Designing an antibody Fv against a bacterial CHC2-type zinc finger protein

The target is a bacterial zinc finger CHC2-type domain-containing protein, possibly one domain of it: MSLYFPAVWLDELRERADIIQVISAYVSLKKRGSKYVGLCPFHNEKTASFTVDADKQLYYCFGCKAGGSVIQFVMDIERMDFQEATKYLAEQFNIPLPKAQTPHPDELKRKSK

The starting Fv and first reference, with heavy (HC) and light (LC) chains each numbered sequentially: VH: QVQLQQSGAELVKPGASVKLSCKASGYISERYPLYWVKQRPGQGLEWIGEINPLKGNSNFNEKFKSKATLTVDKSSSTAYMQLSSLTSEDSAVYYCTREGATDYWGQGTLVTVSA VL: DIQMTQSPASLSVSVGETVTITCRASENIDFVLAWYQQKQGKSPQLLVYAADILADGVPSRFSGSGSGTQYSLKINSLQSEDFGSYYCQHYSRYTDTFGGGTKLEIK

Here is the predicted structure of the unmutated complex.
């Protein structure tokens, strides 16, 4: 049941699961300079403080400090763990899951926060 | 629009404690942390700590962990900071603020510690 | 804690000049950086957040840039109302820190 996700495969997932496309299903984003902004879905606010950088594929909220990668966003918005969110994104973007391999300890450490 | 109104200036003796208040008006989000910032005369800004108004938990700059205590009274929409064991180093303007692109800083409260 | 090193500490310039203030973080903060202006006797005012997004009402002569550990605030064609102190602040963690500040004075 638990899968090992190689770093190269996770990088491909993040490129294919574009953070703007994923977040736009939950947040109305508008382009502001080099970034996109919208109302944060994790706290109530009237003025946009939720920022997404399409080049870095990261989001942060100045108002509540929520932030991370597209995987972190799905974890928080759908209340999934890392395995669930990663499989969910792979399924949504038709990305084949990797073959089972011996986990590399450093790659597993990426999940700790 | 949220406005932050702070309590008036304090003149206190060394070794005493003081409790500063910061009343929020307008919209209050339970998820907006309230921050406190210190500024000594002619000096820069120092972040003291924050309090989560929903959970009541606080995070502090290590320098201020033993100096400051943060609390919130939800019924009055008022945040408090108590400073203990005051010394001349604690003489400063203290600001309350809320993170966010639209939030304003409070007007500041001058604390003067004088023998 | 992430430390913010801001430079210069002070700058003496004339109206109409272009000014650049820099801020360096001790570790990567991605783009999670704000700039504040403080006039003497007043509360700080937000200028920029997310490294390069101007807050509402801030004149376009102000611009922010940078990513990772290196950030800048640029003021083109300085006006007399721009004199005061400027601070950077990261907000990538629960413990925020400010840079040491830059005092911008009339030459």
């Amino acid at each position: 049941m638990s899968l090992y996700f190689p770093a190269v495969w996770l990088d491909e997932l993040r490129e294919r699961a574009d953070i703007i496309q994923v977040i736009s299903a939950y947040v109305s984003l508008k382009k502001r300079g080099s970034k996109y902004v919208g109302l944060c879905p994790f706290h109530n606010e009237k003025t946009a403080s939720f920022t997404v950088d399409a080049d870095k594929q990261l989001y942060y909220c100045f108002g509540c400090k929520a932030g991370g990668s597209v995987i972190q966003f799905v974890m928080d918005i759908e209340r999934m763990d890392f395995q669930e969110a990663t499989k969910y994104l792979a399924e949504q973007f038709n990305i084949p899951l990797p073959k089972a391999q011996t986990p590399h300890p450093d790659e597993l450490k990426r999940k700790s926060k | 629009q949220v406005q932050l109104q702070q309590s008036g200036a304090e003149l206190v003796k060394p070794g005493a404690s003081v409790k500063l208040s910061c009343k929020a008006s307008g919209y209050i989000s339970e998820r907006y942390p309230l921050y406190w910032v210190k500024q000594r005369p002619g000096q820069g800004l120092e972040w003291i700590g924050e309090i989560n108004p929903l959970k009541g938990n606080s995070n502090f700059n290590e320098k201020f962990k033993s100096k400051a205590t943060l609390t919130v009274d939800k019924s009055s929409s008022t945040a408090y900071m108590q400073l203990s064991s005051l010394t001349s180093e604690d003489s400063a303007v203290y600001y309350c603020t809320r993170e966010g692109a639209t939030d304003y800083w409070g007007q500041g409260t001058l604390v003067t510690v004088s023998a | 804690d992430i430390q913010m090193t801001q430079s210069p500490a002070s700058l003496s310039v004339s109206v109409g000049e272009t000014v650049t203030i820099t801020c360096r973080a001790s570790e990567n903060i991605d783009f999670v950086l704000a700039w504040y202006q403080q006039k003497q006797g007043k509360s700080p005012q937000l200028l920029v957040y997310a490294a390069d997004i101007l807050a509402d009402g801030v004149p376009s002569r102000f611009s922010g840039s940078g990513s990772g550990t290196q950030y800048s605030l640029k003021i083109n064609s300085l006006q007399s109302e721009d004199f005061g102190s400027y601070y950077c602040q990261h907000y990538s963690r629960y413990t925020d820190t400010f840079g040491g500040g830059t005092k911008l004075e009339i030459k």

Every structure and binding effect described here, however plausible, is a prediction rather than a measurement.

Problem: Will the target be bound less tightly after HC Tyr27His + LC Ala50Tyr?

Solution: Yes, far less tightly, the prediction says. HC Tyr27 has no steady contact, while LC Ala50 lies against target Thr51 and hydrogen-bonds through its backbone to target Lys35. A tyrosine may crowd that spot, but the design cannot be placed reliably, and either change could be responsible.

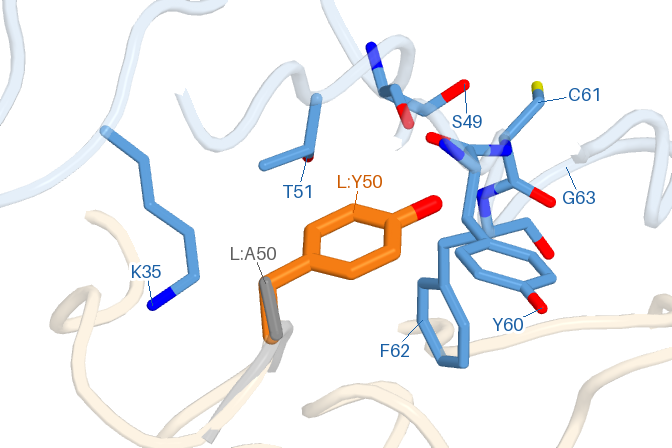
LC Ala50Tyr overlaid on the reference pose near target Lys35, Thr51 and Phe62, with the old side chain gray, the new orange and the target blue. Only one of the repeated predictions is pictured each time, with dashes for its possible hydrogen bonds; the description keeps to bonds found in a majority of the models.

Problem: Would you expect HC Thr102Ile + LC Tyr91Trp + LC Tyr94Ile to loosen the binder's hold?

Solution: Yes, the modelled hold loosens. The isoleucines lose HC Thr102's contact with target Thr47 and LC Tyr94's faint one with target Lys65. LC Trp91 keeps target Phe62 and reaches Lys65, but packing around Phe62 shifts from LC Ala34 and Leu46 to LC Val32 and Ala50, perhaps to fit the larger ring.

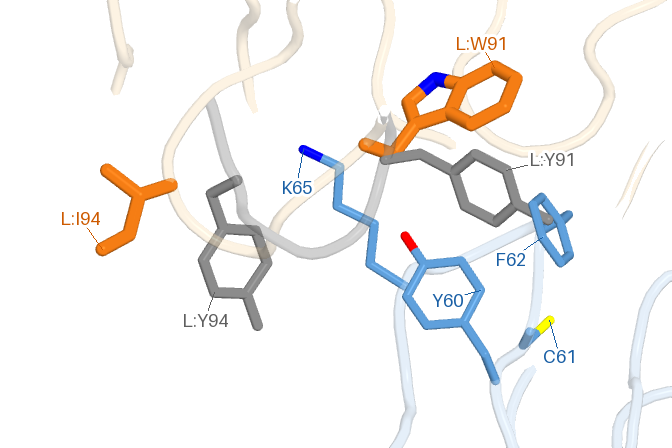
LC Tyr91Trp + LC Tyr94Ile beside target Tyr60, Phe62 and Lys65.

Problem: Does the HC Tyr32Glu + LC Thr95Ser design bind more tightly or more loosely than the reference?

Solution: More tightly, as computed, and it becomes the reference. HC Glu32 still rests on target His43 and now hydrogen-bonds to it, replacing tyrosine's bond to the target Asn44 backbone. A carboxylate suits a histidine partner, and LC position 95 has no steady contact either way, so the glutamate is the likelier contributor, though it is not tested alone.

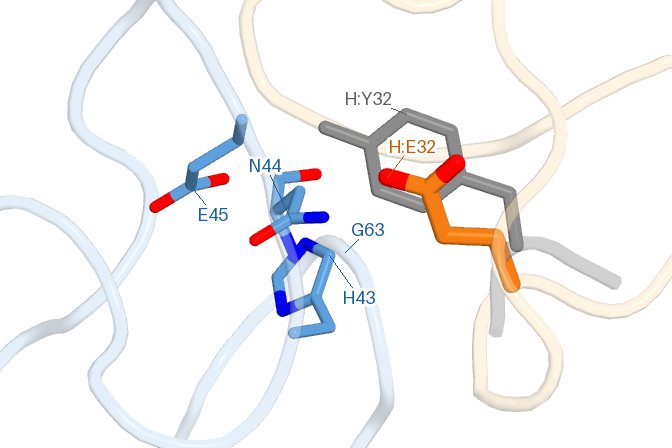
HC Tyr32Glu beside target His43, Asn44 and Glu45.

Problem: Does HC Pro33Trp + LC Asp30Tyr undermine what the reference does well?

Solution: Yes, it undermines predicted binding. HC Pro33 grazes target Gly63, whereas the tryptophan finds no steady partner. LC Tyr30 meets target Leu58, as the aspartate does. HC Glu32 loses its hydrogen bond to target His43, which may explain the decline.

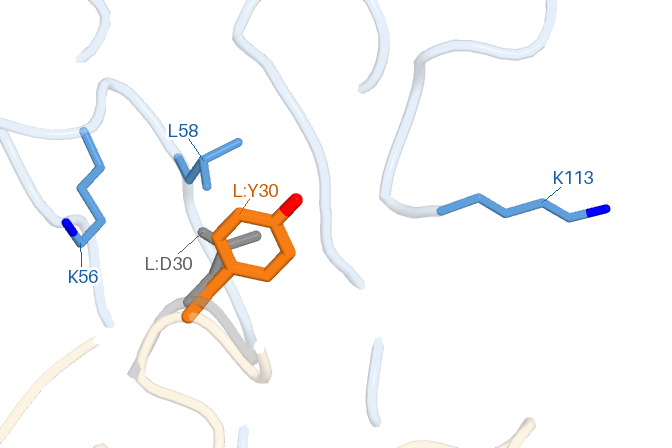
LC Asp30Tyr beside target Lys56 and Leu58.

Problem: Will the target be held less tightly after HC Glu30Pro + HC Pro33Trp + LC Arg93Lys?

Solution: Yes, far less tightly in the model, with no trustworthy pose. In the reference, LC Arg93 bonds to the target Cys64 backbone and leans on Lys65, while the HC positions contribute little contact. Moving a proline within the HC loop could distort it, but that is conjecture.

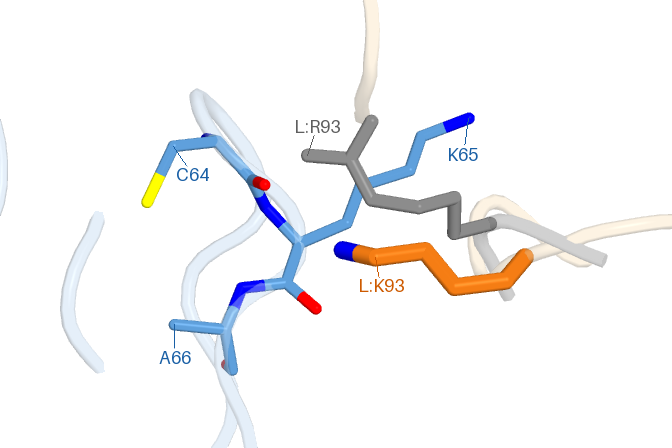
LC Arg93Lys overlaid on the reference pose near target Cys64 and Lys65.

Problem: Would you expect HC Tyr35Gln + LC Asp52Pro + LC Ile53Val to loosen the hold?

Solution: Yes, the predicted hold loosens greatly, and the binder's placement becomes uncertain. HC Tyr35 hydrogen-bonds to target Lys65, LC Asp52 bonds to target Ser34 and pairs with Lys35, and LC Ile53 covers target Lys35 and Thr51. Proline cannot replace the aspartate's charge, and the other replacements are smaller, so several contacts may fail together.

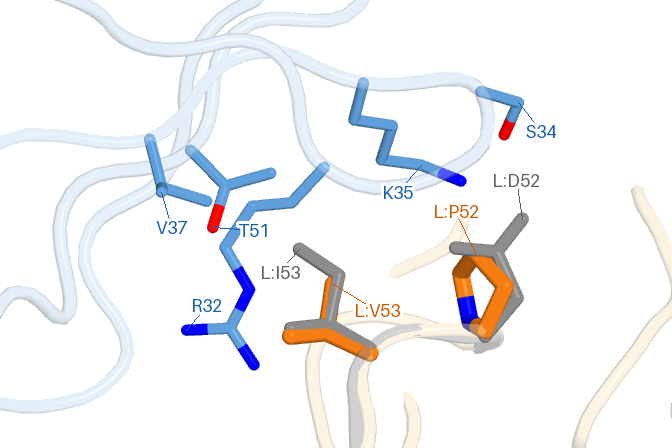
LC Asp52Pro + LC Ile53Val overlaid on the reference pose near target Ser34, Lys35 and Thr51.

Problem: Can you tell whether HC Arg31Met + HC Glu32Thr + LC Ile53Tyr binds more tightly or more loosely than the reference?

Solution: Far more loosely, by prediction. Threonine may be too short to keep HC Glu32's bond to target His43, and tyrosine too bulky for LC Ile53's place against target Lys35 and Thr51. No dependable structure emerges to check either idea.

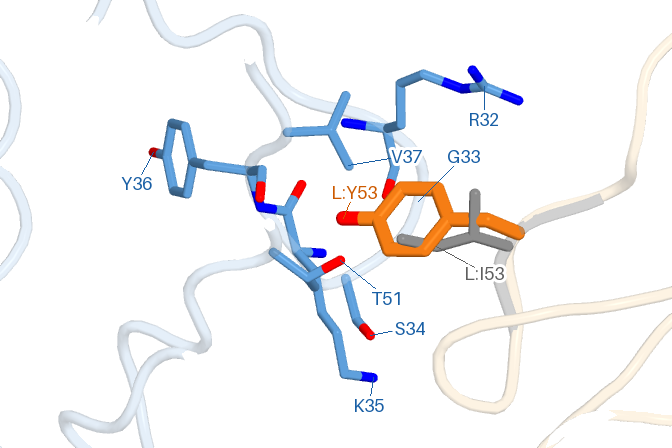
LC Ile53Tyr overlaid on the reference pose near target Arg32, Lys35 and Thr51.

Problem: Does LC Phe31Tyr + LC Val32Phe + LC Arg93Trp undermine the reference's strengths?

Solution: Yes, computed binding suffers badly. LC Phe31 lies across target Lys35, Thr51, Asp53 and Tyr60, LC Val32 also meets that tyrosine, and LC Arg93 bonds to the target Cys64 backbone. Each replacement adds bulk, suggesting overcrowding, although the new contacts cannot be established.

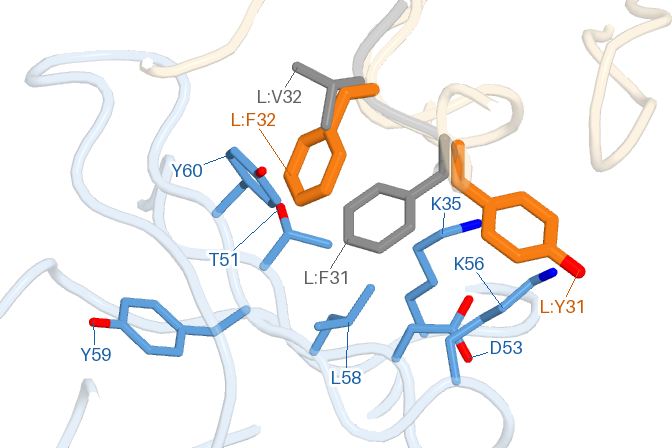
LC Phe31Tyr + LC Val32Phe overlaid on the reference pose near target Lys35, Asp53 and Tyr60.

Problem: Will the target be bound less tightly after LC Ala50Leu + LC Asp56Asn?

Solution: Yes, far less tightly, as modelled, and without a reliable pose. LC Asp56 only brushes target Arg32 and Thr47, whereas LC Ala50 sits against target Lys35 and Thr51. Suspicion again falls on enlarging the alanine, though the lost charge could matter too.

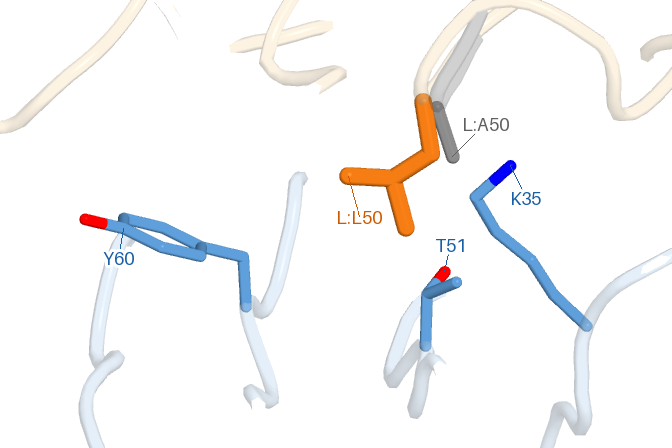
LC Ala50Leu overlaid on the reference pose near target Lys35, Thr51 and Tyr60.

Problem: Would you expect HC Arg31Gly + LC Tyr91Phe + LC Arg93Lys to loosen the hold?

Solution: No, the predicted hold tightens, and this becomes the reference. HC position 31 stays marginal, LC Phe91 keeps its ring on target Phe62, and LC Lys93 gives up arginine's contacts. Elsewhere, HC Ser29 gains a bond to the target Asn44 backbone and HC Glu50 regains a salt bridge to target Lys65. Glycine's flexibility may let its loop settle, but the changes share the credit.

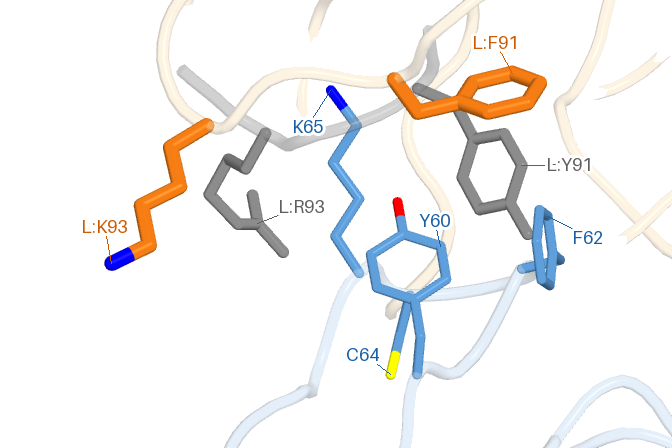
LC Tyr91Phe + LC Arg93Lys beside target Phe62, Cys64 and Lys65.

Problem: Does LC Asp30Glu + LC Ala50Lys bind more tightly or more loosely than the reference?

Solution: Much more loosely, the computation says, leaving the pose unresolved. In the reference, LC Asp30 touches target Leu58, and LC Ala50 lies against target Phe62 while bonding to Lys35. Glutamate is a mild substitution, but lysine brings length and positive charge near the target's own lysine, making it the likelier problem.

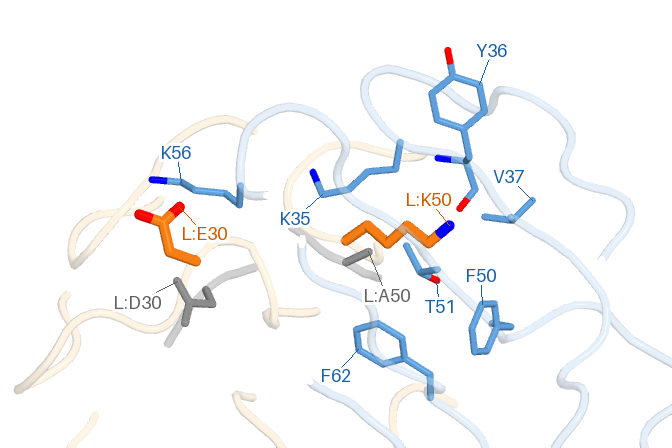
LC Asp30Glu + LC Ala50Lys overlaid on the reference pose near target Lys35, Lys56 and Phe62.

Problem: Does HC Tyr27Phe + LC Asp30Phe + LC Asp96Asn undermine what the reference does well?

Solution: No, predicted binding keeps pace, and the reference stays. Lacking the hydroxyl, HC Phe27 still rests on target Asn44 and Lys46 but loses the Asn44 backbone bond. LC Phe30 keeps target Leu58, and LC Asn96 turns a salt bridge to target Lys65 into a hydrogen bond. These differences may be small, or may cancel.

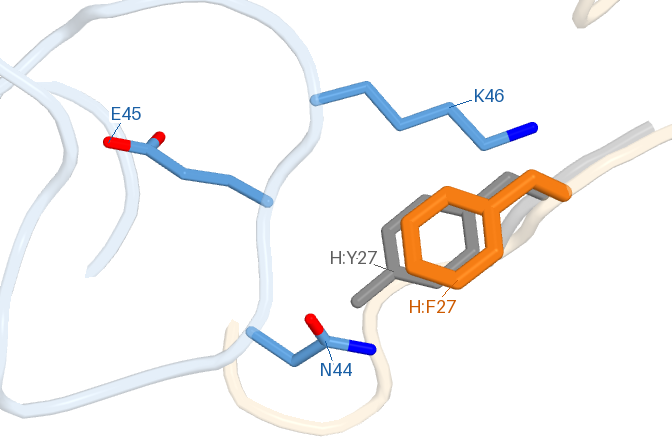
HC Tyr27Phe beside target Asn44, Glu45 and Lys46.

Problem: Will the target be held less tightly after HC Glu50Gln + LC Phe31Asn?

Solution: Yes, less tightly in the prediction. HC Gln50 offers target Lys65 a hydrogen bond in place of a salt bridge. LC Asn31 keeps target Lys35 and bonds to Asp53, but abandons target Thr51, Leu58, Tyr59 and Tyr60. Both the lost charge and the lost ring surface plausibly count.

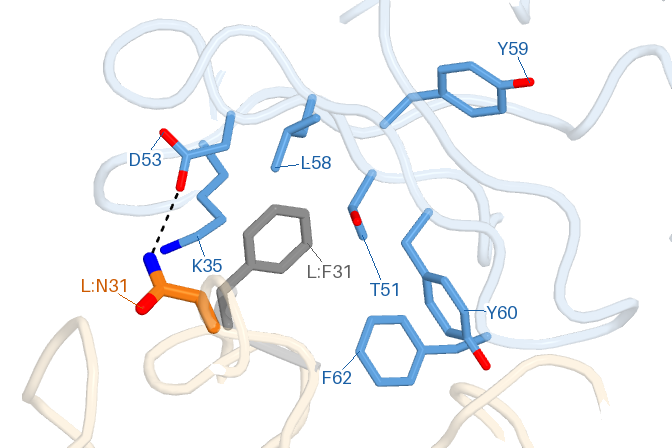
LC Phe31Asn beside target Lys35, Asp53, Leu58 and Tyr60.

Problem: Would you expect HC Pro33Trp + LC Asp30Tyr + LC Ser92Arg to loosen the hold?

Solution: No, the modelled hold tightens, giving a new reference. Where HC Pro33 simply touches target Cys64, tryptophan covers target Cys64 and Lys65 and bonds to the Gly63 and Cys64 backbone. LC Tyr30 stays on target Leu58, and LC Arg92 loses serine's backbone bond to target Lys65. The first two changes fare worse on an earlier reference, so their value seems to depend on context, perhaps the nearby HC Gly31 or the added LC Arg92.

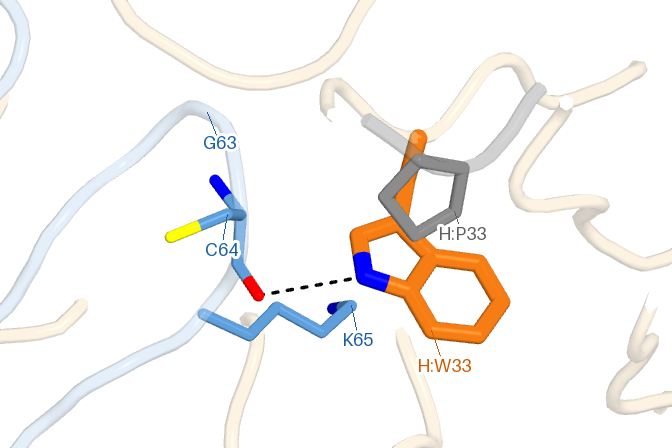
HC Pro33Trp beside target Gly63, Cys64 and Lys65.

Problem: Can you tell whether HC Glu99Met + LC Val32Leu + LC Arg92Ser binds more tightly or more loosely than the reference?

Solution: Neither; it is predicted to bind about as well, and the reference stays. Methionine forfeits HC Glu99's bond to target Tyr60 and salt bridge to Lys65, while LC Leu32 keeps target Tyr60 but loses Phe62. The LC Ser92 backbone gains bonds to target Tyr60 and Lys65, which may compensate.

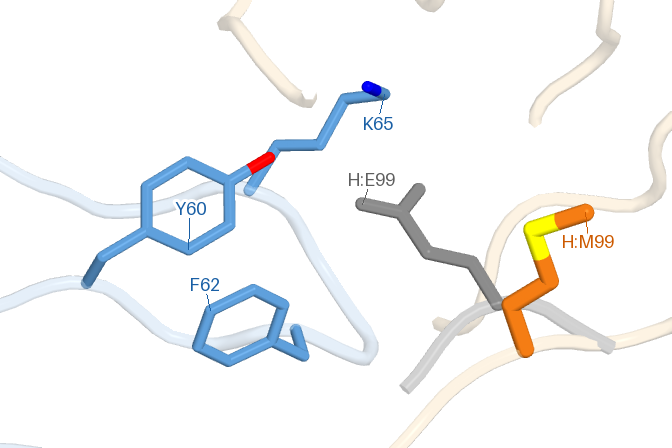
HC Glu99Met beside target Tyr60, Phe62 and Lys65.

The best design, predicted to bind far better than the start, carries HC Arg31Gly + Tyr32Glu + Pro33Trp and LC Asp30Tyr + Tyr91Phe + Ser92Arg + Arg93Lys + Thr95Ser.

Its sequence: VH: QVQLQQSGAELVKPGASVKLSCKASGYISEGEWLYWVKQRPGQGLEWIGEINPLKGNSNFNEKFKSKATLTVDKSSSTAYMQLSSLTSEDSAVYYCTREGATDYWGQGTLVTVSA VL: DIQMTQSPASLSVSVGETVTITCRASENIYFVLAWYQQKQGKSPQLLVYAADILADGVPSRFSGSGSGTQYSLKINSLQSEDFGSYYCQHFRKYSDTFGGGTKLEIK

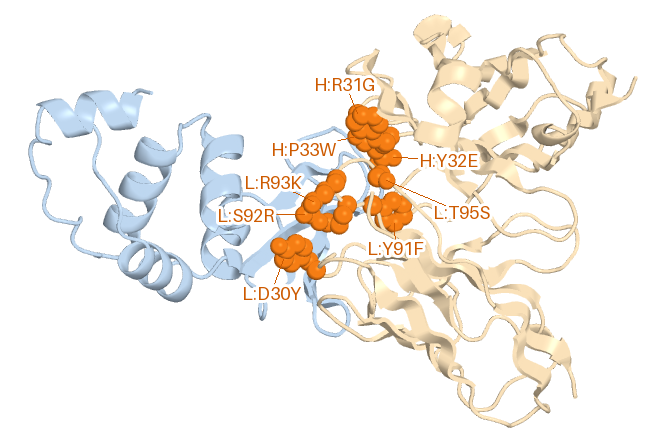
The final complex, with the target pale blue, the binder pale orange and side chains that differ from the start as orange spheres.

What, then, does this target want? The predictions favor closely fitted hydrophobic side chains around target Tyr60 and Phe62: phenylalanine at LC 31 and 91, an aliphatic residue at LC 32, and a small alanine at LC 50. They favor acids facing the target's positive charges, with LC Asp52 at target Lys35, LC Asp56 at target Arg32, and HC Glu50, HC Glu99 and LC Asp96 around target Lys65, although designs lacking either of the last two keep pace. Along the target's loops, they favor HC Glu32 at target His43, an aromatic ring at HC 27 against target Asn44, and, in the final sequence context, HC Trp33 over target Cys64 and Lys65.

The predictions argue against enlarging LC Ala50, adding bulk around LC Phe31, Ile53 or Phe91, and giving up the LC Phe31 ring or the LC Asp52 charge. Since every design combines changes, each of these preferences remains an inference.